Engineer: The target is a methyltransferase domain-containing protein from an Acidimicrobiia bacterium.

Target sequence: MDTQPWSRFRAGLYSILFRAPKTNRLLVDLAGLSPADRVLDIGCGPGAAVRMAAEVAAESVGVDRADPMIDIARRRSRGLGNVRFEVGSAEALPFPDGAFTIVLAAHSFHHWEDRRAGLAEVARVLADGGRLLILEQYGKKHGLNDAQAATVQADMEELGFGGVKPAKHDKQLLISGDAGP

Starting nanobody, numbered sequentially: QVQLQESGGGLVQAGGSLRLSCAASGGTFIIIAMGWFRQAPGKEREFVAASIVADGKTYYADSVRGRFTISRDNAKNTVYLEMNSLKPEDTAVYYCAAWATPVDSDDDGLLHTFWGQGTQVTVSS

The predicted pose of the binder on its target:
Amino acid sequence: MDTQPWSRFRAGLYSILFRAPKTNRLLVDLAGLSPADRVLDIGCGPGAAVRMAAEVAAESVGVDRADPMIDIARRRSRGLGNVRFEVGSAEALPFPDGAFTIVLAAHSFHHWEDRRAGLAEVARVLADGGRLLILEQYGKKHGLNDAQAATVQADMEELGFGGVKPAKHDKQLLISGDAGP
Amino acid sequence: QVQLQESGGGLVQAGGSLRLSCAASGGTFIIIAMGWFRQAPGKEREFVAASIVADGKTYYADSVRGRFTISRDNAKNTVYLEMNSLKPEDTAVYYCAAWATPVDSDDDGLLHTFWGQGTQVTVSS
């Protein structure tokens, strides 16, 4: 049971189910939320970061393409009046233009089937001056290296995001940017 | 509680093919992944293949990579193992496994493993 394929499966299984609690906390802390914020977490899984953001933000919304994850997220968030979950993909967000002030993607961005389409949808659903925060493992196979981060930065800039810079936080890479006016 | 119903085992000549199926049922758990293990006589149970529901990623033991294909019918909660180019060393009892989390738990890390009763695959030379 200690072969490489078995170990890779278990790591993949737990990475899909649960972003580590400290990763969720780091992302939410880096977002610098205010009570006026309307937050979207793309690839929300069981919804832990969505629930954390809801402690501060006016509204916190999660989206995940996996129906089973959304079922868990809704069940575990019963009783929270400012939390919602939807089934959807980054490439076709089921939300209106300008719906959110902050969009989060932690350890989910590298799973998007079409990163440029997803970034375009993020730009669409962000209000003017809204922020995107992408958090990935730095230099890892299931994260982003410097060349990949440069490509993401260039794509964001081409799509109209401003202030785009990679920043290292612990062993994570944060790529953030502001949606255009 | 998840119940797993396996089918598709049997006797086949070397070089042949078989397709295993495993249907999952049970209302109080959400299935996160399904897969297959095998156990040959006198040997330890070993991982064969698995598929994660959420992202569709698949994982294969090195000994079966390129010969076996795991797939899933999400509507039926059923996983399949298509076994091609079978060898005598593939002879084993094949067990379906499911990894699932309780619908009502607040423990994000709680993951249960469920096992089928096994189906015999025999590959003759």

Analyst: All structures are models, and their effects on binding are computed rather than measured.

Engineer: What happens with I31L in CDR1, Y59K in CDR2 and D104N in CDR3?

Analyst: The result is a poorer predicted binder, with no reliable pose. Ile31 and Asp104 contribute little contact, but Tyr59 rests against the target's Arg8 and Phe9. Lysine may be unwelcome beside that arginine, though the swaps cannot be separated.

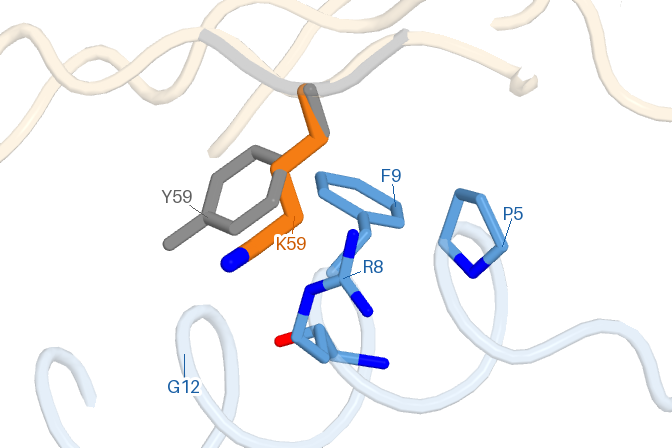
Y59K on the earlier pose near target Arg8 and Phe9, with old side chains gray, new ones orange and target residues blue. Each close-up shows one of several predicted models, with close polar atoms joined by dashes; the text follows the consensus of the predictions, so the two can differ.

Engineer: And A50L alone, in CDR2?

Analyst: It is expected to hurt. Ala50 sits against the target's Phe9, and with leucine the complex cannot be placed confidently. Leucine may be too long for that space.

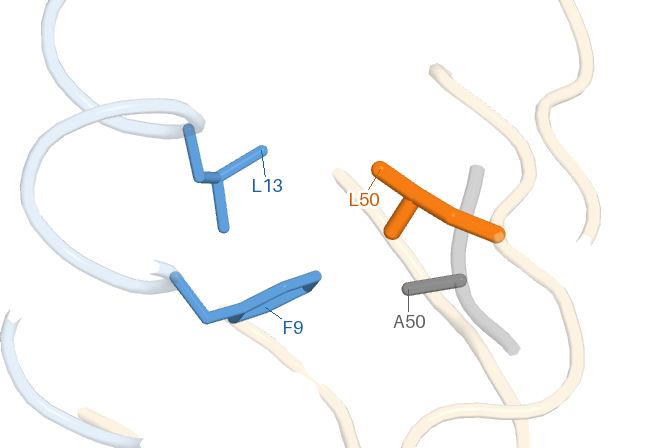
A50L beside target Phe9 and Leu13.

Engineer: How about I52H and A54D in CDR2, with G109V in CDR3?

Analyst: They are predicted to be deleterious, and no dependable pose emerges. Ile52 covers the target's Phe9, Gly12, Leu13 and Ile16, while the other two positions only graze the surface. Histidine and aspartate may be too polar for this greasy helix.

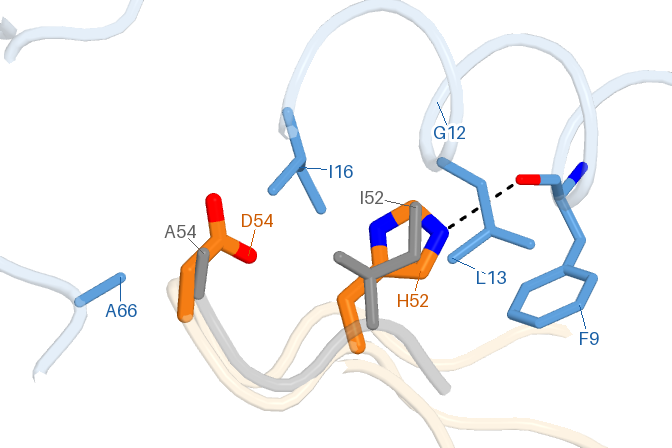
I52H and A54D near target Phe9, Leu13, Ile16 and Ala66.

Engineer: What about I32L in CDR1, D55R in CDR2 and G109N?

Analyst: This is a better predicted binder, and it becomes the parent sequence. Where Ile32 only brushed the target, Leu32 packs against its Leu17, Phe18 and Ile72. Asp55 had no stable partner, but Arg55 forms a salt bridge with target Asp64, hydrogen-bonds to the backbone of Ile16 and Leu17, and lies along Ile16 and Met69. Asn109 settles against target Phe18. Any of these gains could contribute.

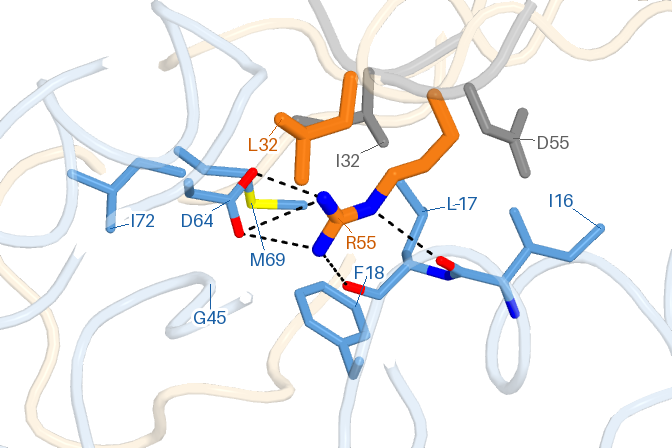
I32L and D55R among target Ile16, Leu17, Phe18, Asp64 and Ile72.

Engineer: From there, what do L32N, R55N and, in CDR3, D108Y do?

Analyst: Together they are predicted to be harmful. Asn32 keeps only the target's Leu17, and Asn55 loses arginine's salt bridge and hydrogen bonds. Tyr108 finds target Leu17, Phe18 and Arg76, but gives up aspartate's salt bridges to Arg51 and Arg76. The new packing apparently cannot repay those losses.

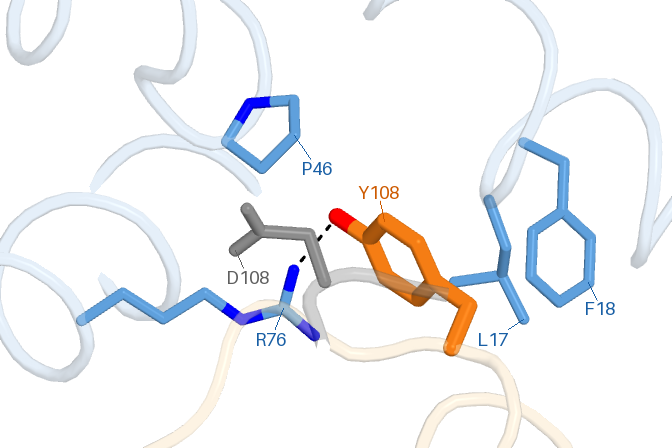
D108Y near target Leu17, Phe18 and Arg76, with the old binder overlaid on the new pose.

Engineer: Suppose we take I30K in CDR1, K57F in CDR2 and V103D in CDR3.

Analyst: That gives a far poorer predicted binder, whose placement is uncertain. In the parent sequence, these positions lean on the target's Ile72, Ile16 and Arg75, respectively. Replacing the hydrophobic Ile30 and Val103 with charged residues may spoil their packing, though Phe57 could share the blame.

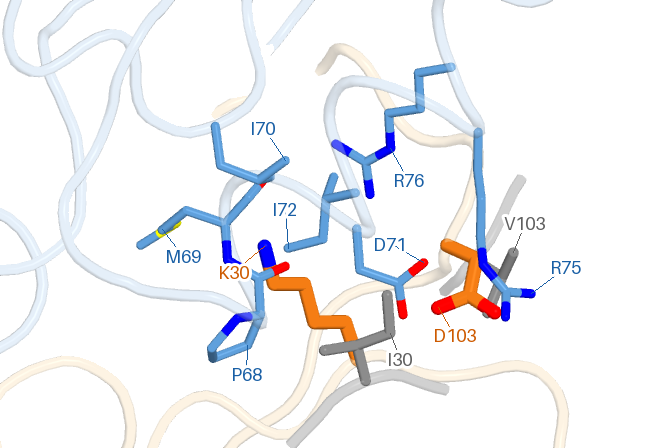
I30K and V103D on the earlier pose, near target Ile72 and Arg75.

Engineer: How do L32Q, R55D and N109R fare?

Analyst: They are expected to hurt. The pose shifts, and Gln32 holds the target's Leu17 but loses Phe18 and Ile72. Asp55 still touches target Ile16, without the hydrogen bonds or the bridge to Asp64, whose charge it now shares. Arg109 rests on target Phe18 as asparagine did, so the losses at 32 and 55 seem likelier causes.

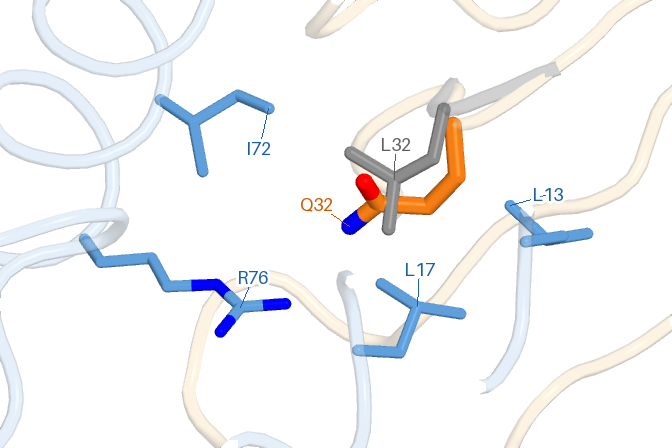
L32Q near target Leu17 and Ile72, with the old binder overlaid on the new pose.

Engineer: And A50V by itself?

Analyst: Valine is predicted to be beneficial and joins the parent sequence. Like alanine, it meets the target's Phe9, perhaps filling a space too tight for leucine. Nearby, the binder's Phe37 gains target Phe9, while its Phe47 loses Pro5 and Trp6. The binder's Asn109 also gains a hydrogen bond to target Tyr14, while Leu32 lets go of Ile72.

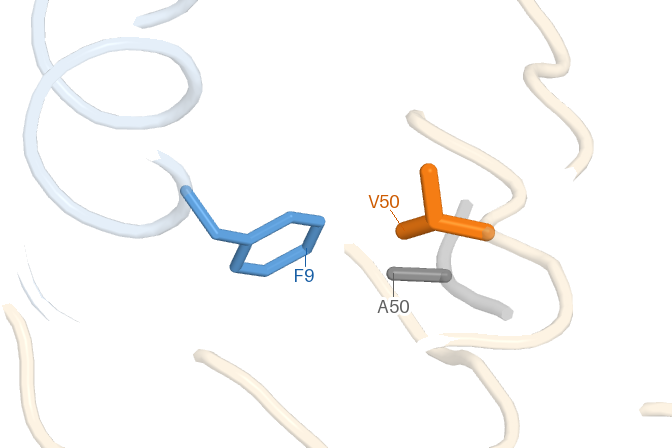
A50V against target Phe9.

Engineer: What does I52V do alone?

Analyst: It is predicted to be neutral, so the parent sequence keeps isoleucine. Valine retains the target's Leu13 and Leu17 but drops Ile16, suggesting that this contact is dispensable here.

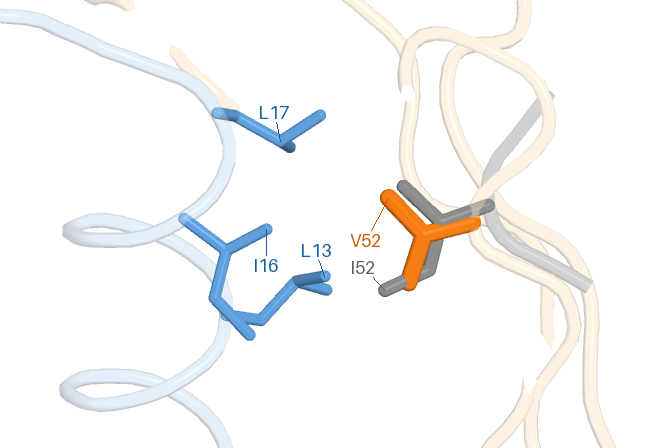
I52V near target Leu13, Ile16 and Leu17.

Engineer: What about L32I and V50A, with W99F in CDR3?

Analyst: The combination is predicted to be very harmful, leaving no trustworthy pose. Two swaps undo changes from favorable steps. The third shrinks Trp99, which spans the target's Trp6, Phe9 and Leu13. Hydrophobic coverage probably suffers, but tryptophan's own share is unresolved.

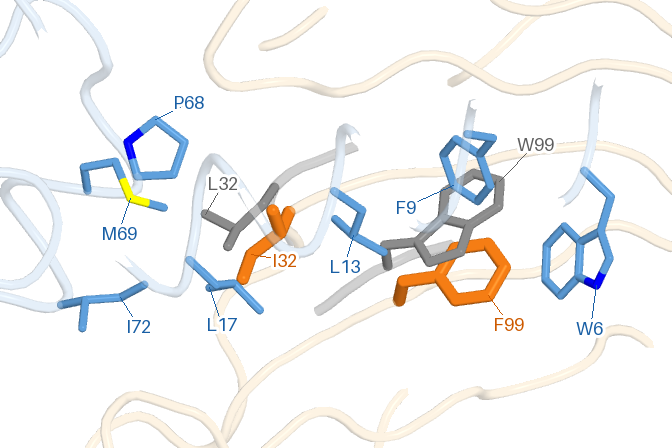
L32I and W99F near target Trp6, Phe9, Leu13 and Leu17.

Engineer: And V103S, D108E and L111F, all in CDR3?

Analyst: This variant is a poorer predicted binder. Ser103 still touches the target's Arg75, and Phe111 trades target Leu17 for packing on Arg10 and Tyr14. Glu108 keeps the salt bridge to target Arg51 but loses the one to Arg76, along with the Pro46 contact. Aspartate's shorter reach may fit this arginine pair better.

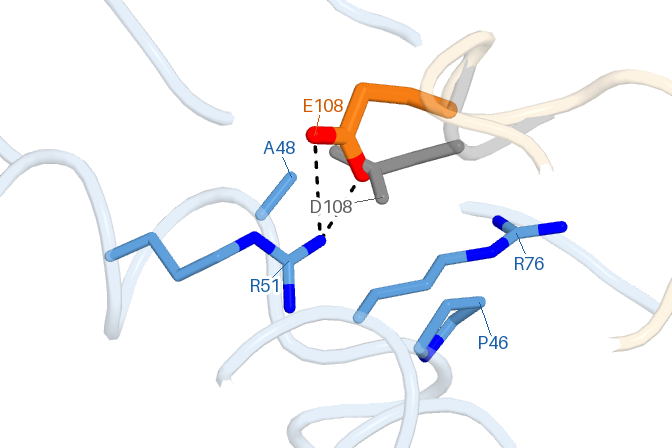
D108E near target Pro46, Ala48, Arg51 and Arg76.

Engineer: How about V50A, R55N and N109G?

Analyst: They are expected to hurt badly. Ala50 still meets the target's Phe9, but the pose moves and Asn55 has no lasting partner. Gly109 forfeits asparagine's packing and its hydrogen bonds to target Tyr14 and the Arg19 backbone. Losing polar anchors in both loops plausibly loosens the fit.

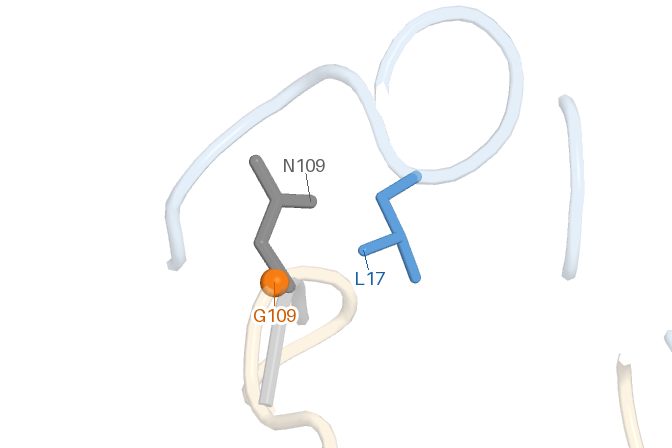
N109G near target Leu17, with the old binder overlaid on the new pose.

Engineer: What comes of I30F and I52V, with D106R in CDR3?

Analyst: These are predicted to be helpful, and all enter the parent sequence. Ile30 reached only the target's Ile72, whereas Phe30 spreads across Asp71, Ile72 and Arg75. The binder's Asp104 also gains a salt bridge to that arginine. Val52 was neutral alone and position 106 has no steady contact either way, so the aromatic ring is the likeliest contributor, though it is not isolated.

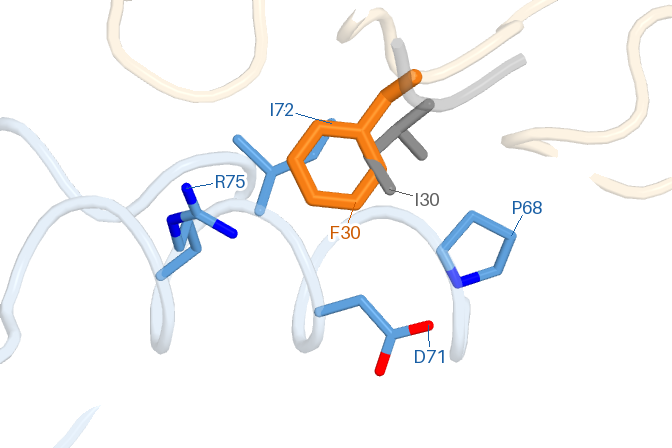
I30F against target Asp71, Ile72 and Arg75.

Engineer: And A54K, D108F and L111W?

Analyst: They yield a much poorer predicted binder, with no convincing pose. Ala54 only skims the target, but Phe108 cannot replace aspartate's salt bridges to its Arg51 and Arg76. Tryptophan may also crowd the spot where Leu111 meets target Leu17 and Phe18.

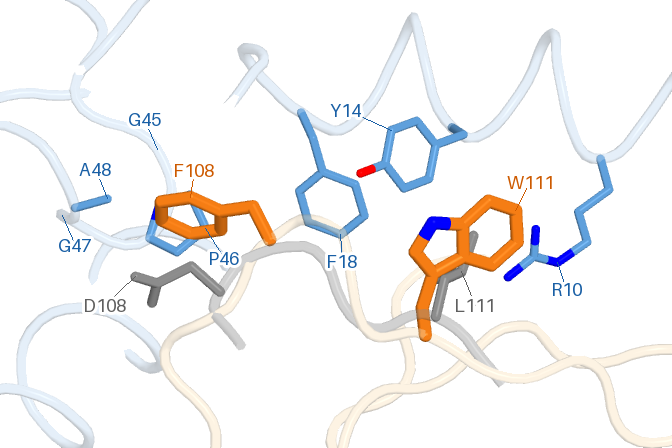
D108F and L111W on the earlier pose, near target Tyr14, Phe18 and Pro46.

Engineer: What about F30Y and D104N, with S105Y in CDR3?

Analyst: The set is predicted to be deleterious. Tyr30 gains a hydrogen bond to the target's Asp71 but loses Arg75, and Asn104 drops the salt bridge to that arginine. Tyr105 keeps serine's backbone hydrogen bond to target Arg76, yet the binder's unchanged Asp108 loses its salt bridges. Weaker charge pairing may explain the decline.

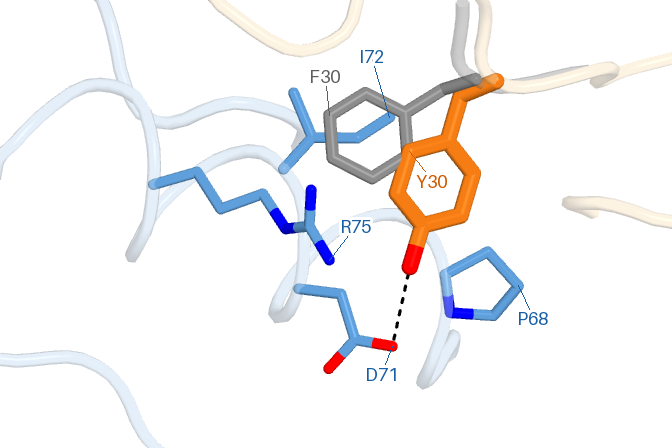
F30Y near target Asp71, Ile72 and Arg75.

Engineer: And A54S, R55N and L111I?

Analyst: These are predicted to be strongly deleterious. Ser54 gains packing on the target's Met69, but Asn55 loses the Asp64 bridge and the backbone hydrogen bonds. Ile111 trades target Leu17 for Tyr14 and gives up the backbone hydrogen bond to Arg10. Both losses may matter.

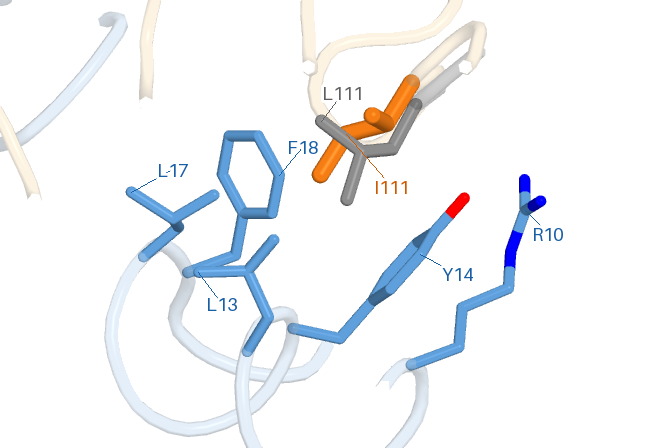
L111I near target Arg10, Tyr14, Leu17 and Phe18.

Engineer: Which design comes out best overall?

Analyst: The one carrying I30F, I32L, A50V, I52V, D55R, D106R and G109N. It is a far better predicted binder than the start, with a confidently modelled interface.

Its sequence: QVQLQESGGGLVQAGGSLRLSCAASGGTFFILAMGWFRQAPGKEREFVAVSVVARGKTYYADSVRGRFTISRDNAKNTVYLEMNSLKPEDTAVYYCAAWATPVDSRDDNLLHTFWGQGTQVTVSS

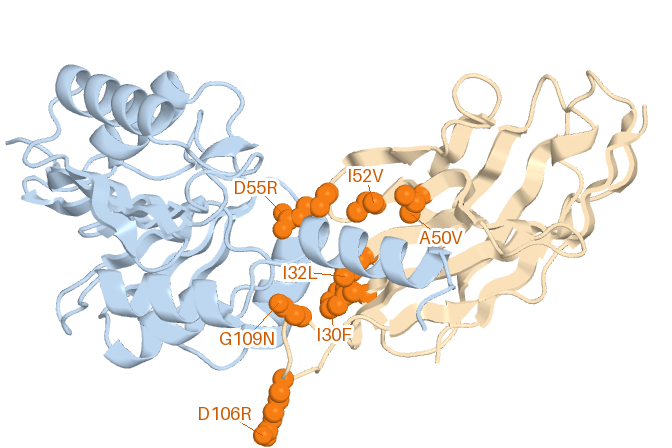
The final complex, with the target pale blue, the binder pale orange and changed side chains as orange spheres.

Engineer: So what does this target want from a binder?

Analyst: The predictions favor close-fitting hydrophobic side chains over the target's Trp6, Phe9, Leu13, Leu17 and Phe18. On the binder, that means Leu32, Val50, valine or isoleucine at 52, Trp99 and Leu111, supported by framework Phe37 and Phe47. Phe30 covers the target helix around Ile72.

Around that core, they favor specific polar partners: Arg55 for the target's Asp64 and nearby backbone, Asp108 for its Arg51 and Arg76, Asp104 for its Arg75, and Asn109 for its Tyr14.

They disfavor leucine at 50, polar residues at 32, larger rings at 111, and replacing Arg55 or Asp108. Only the preferences at 50 and 52 rest on single swaps; the others are inferred from combinations and modelled contacts.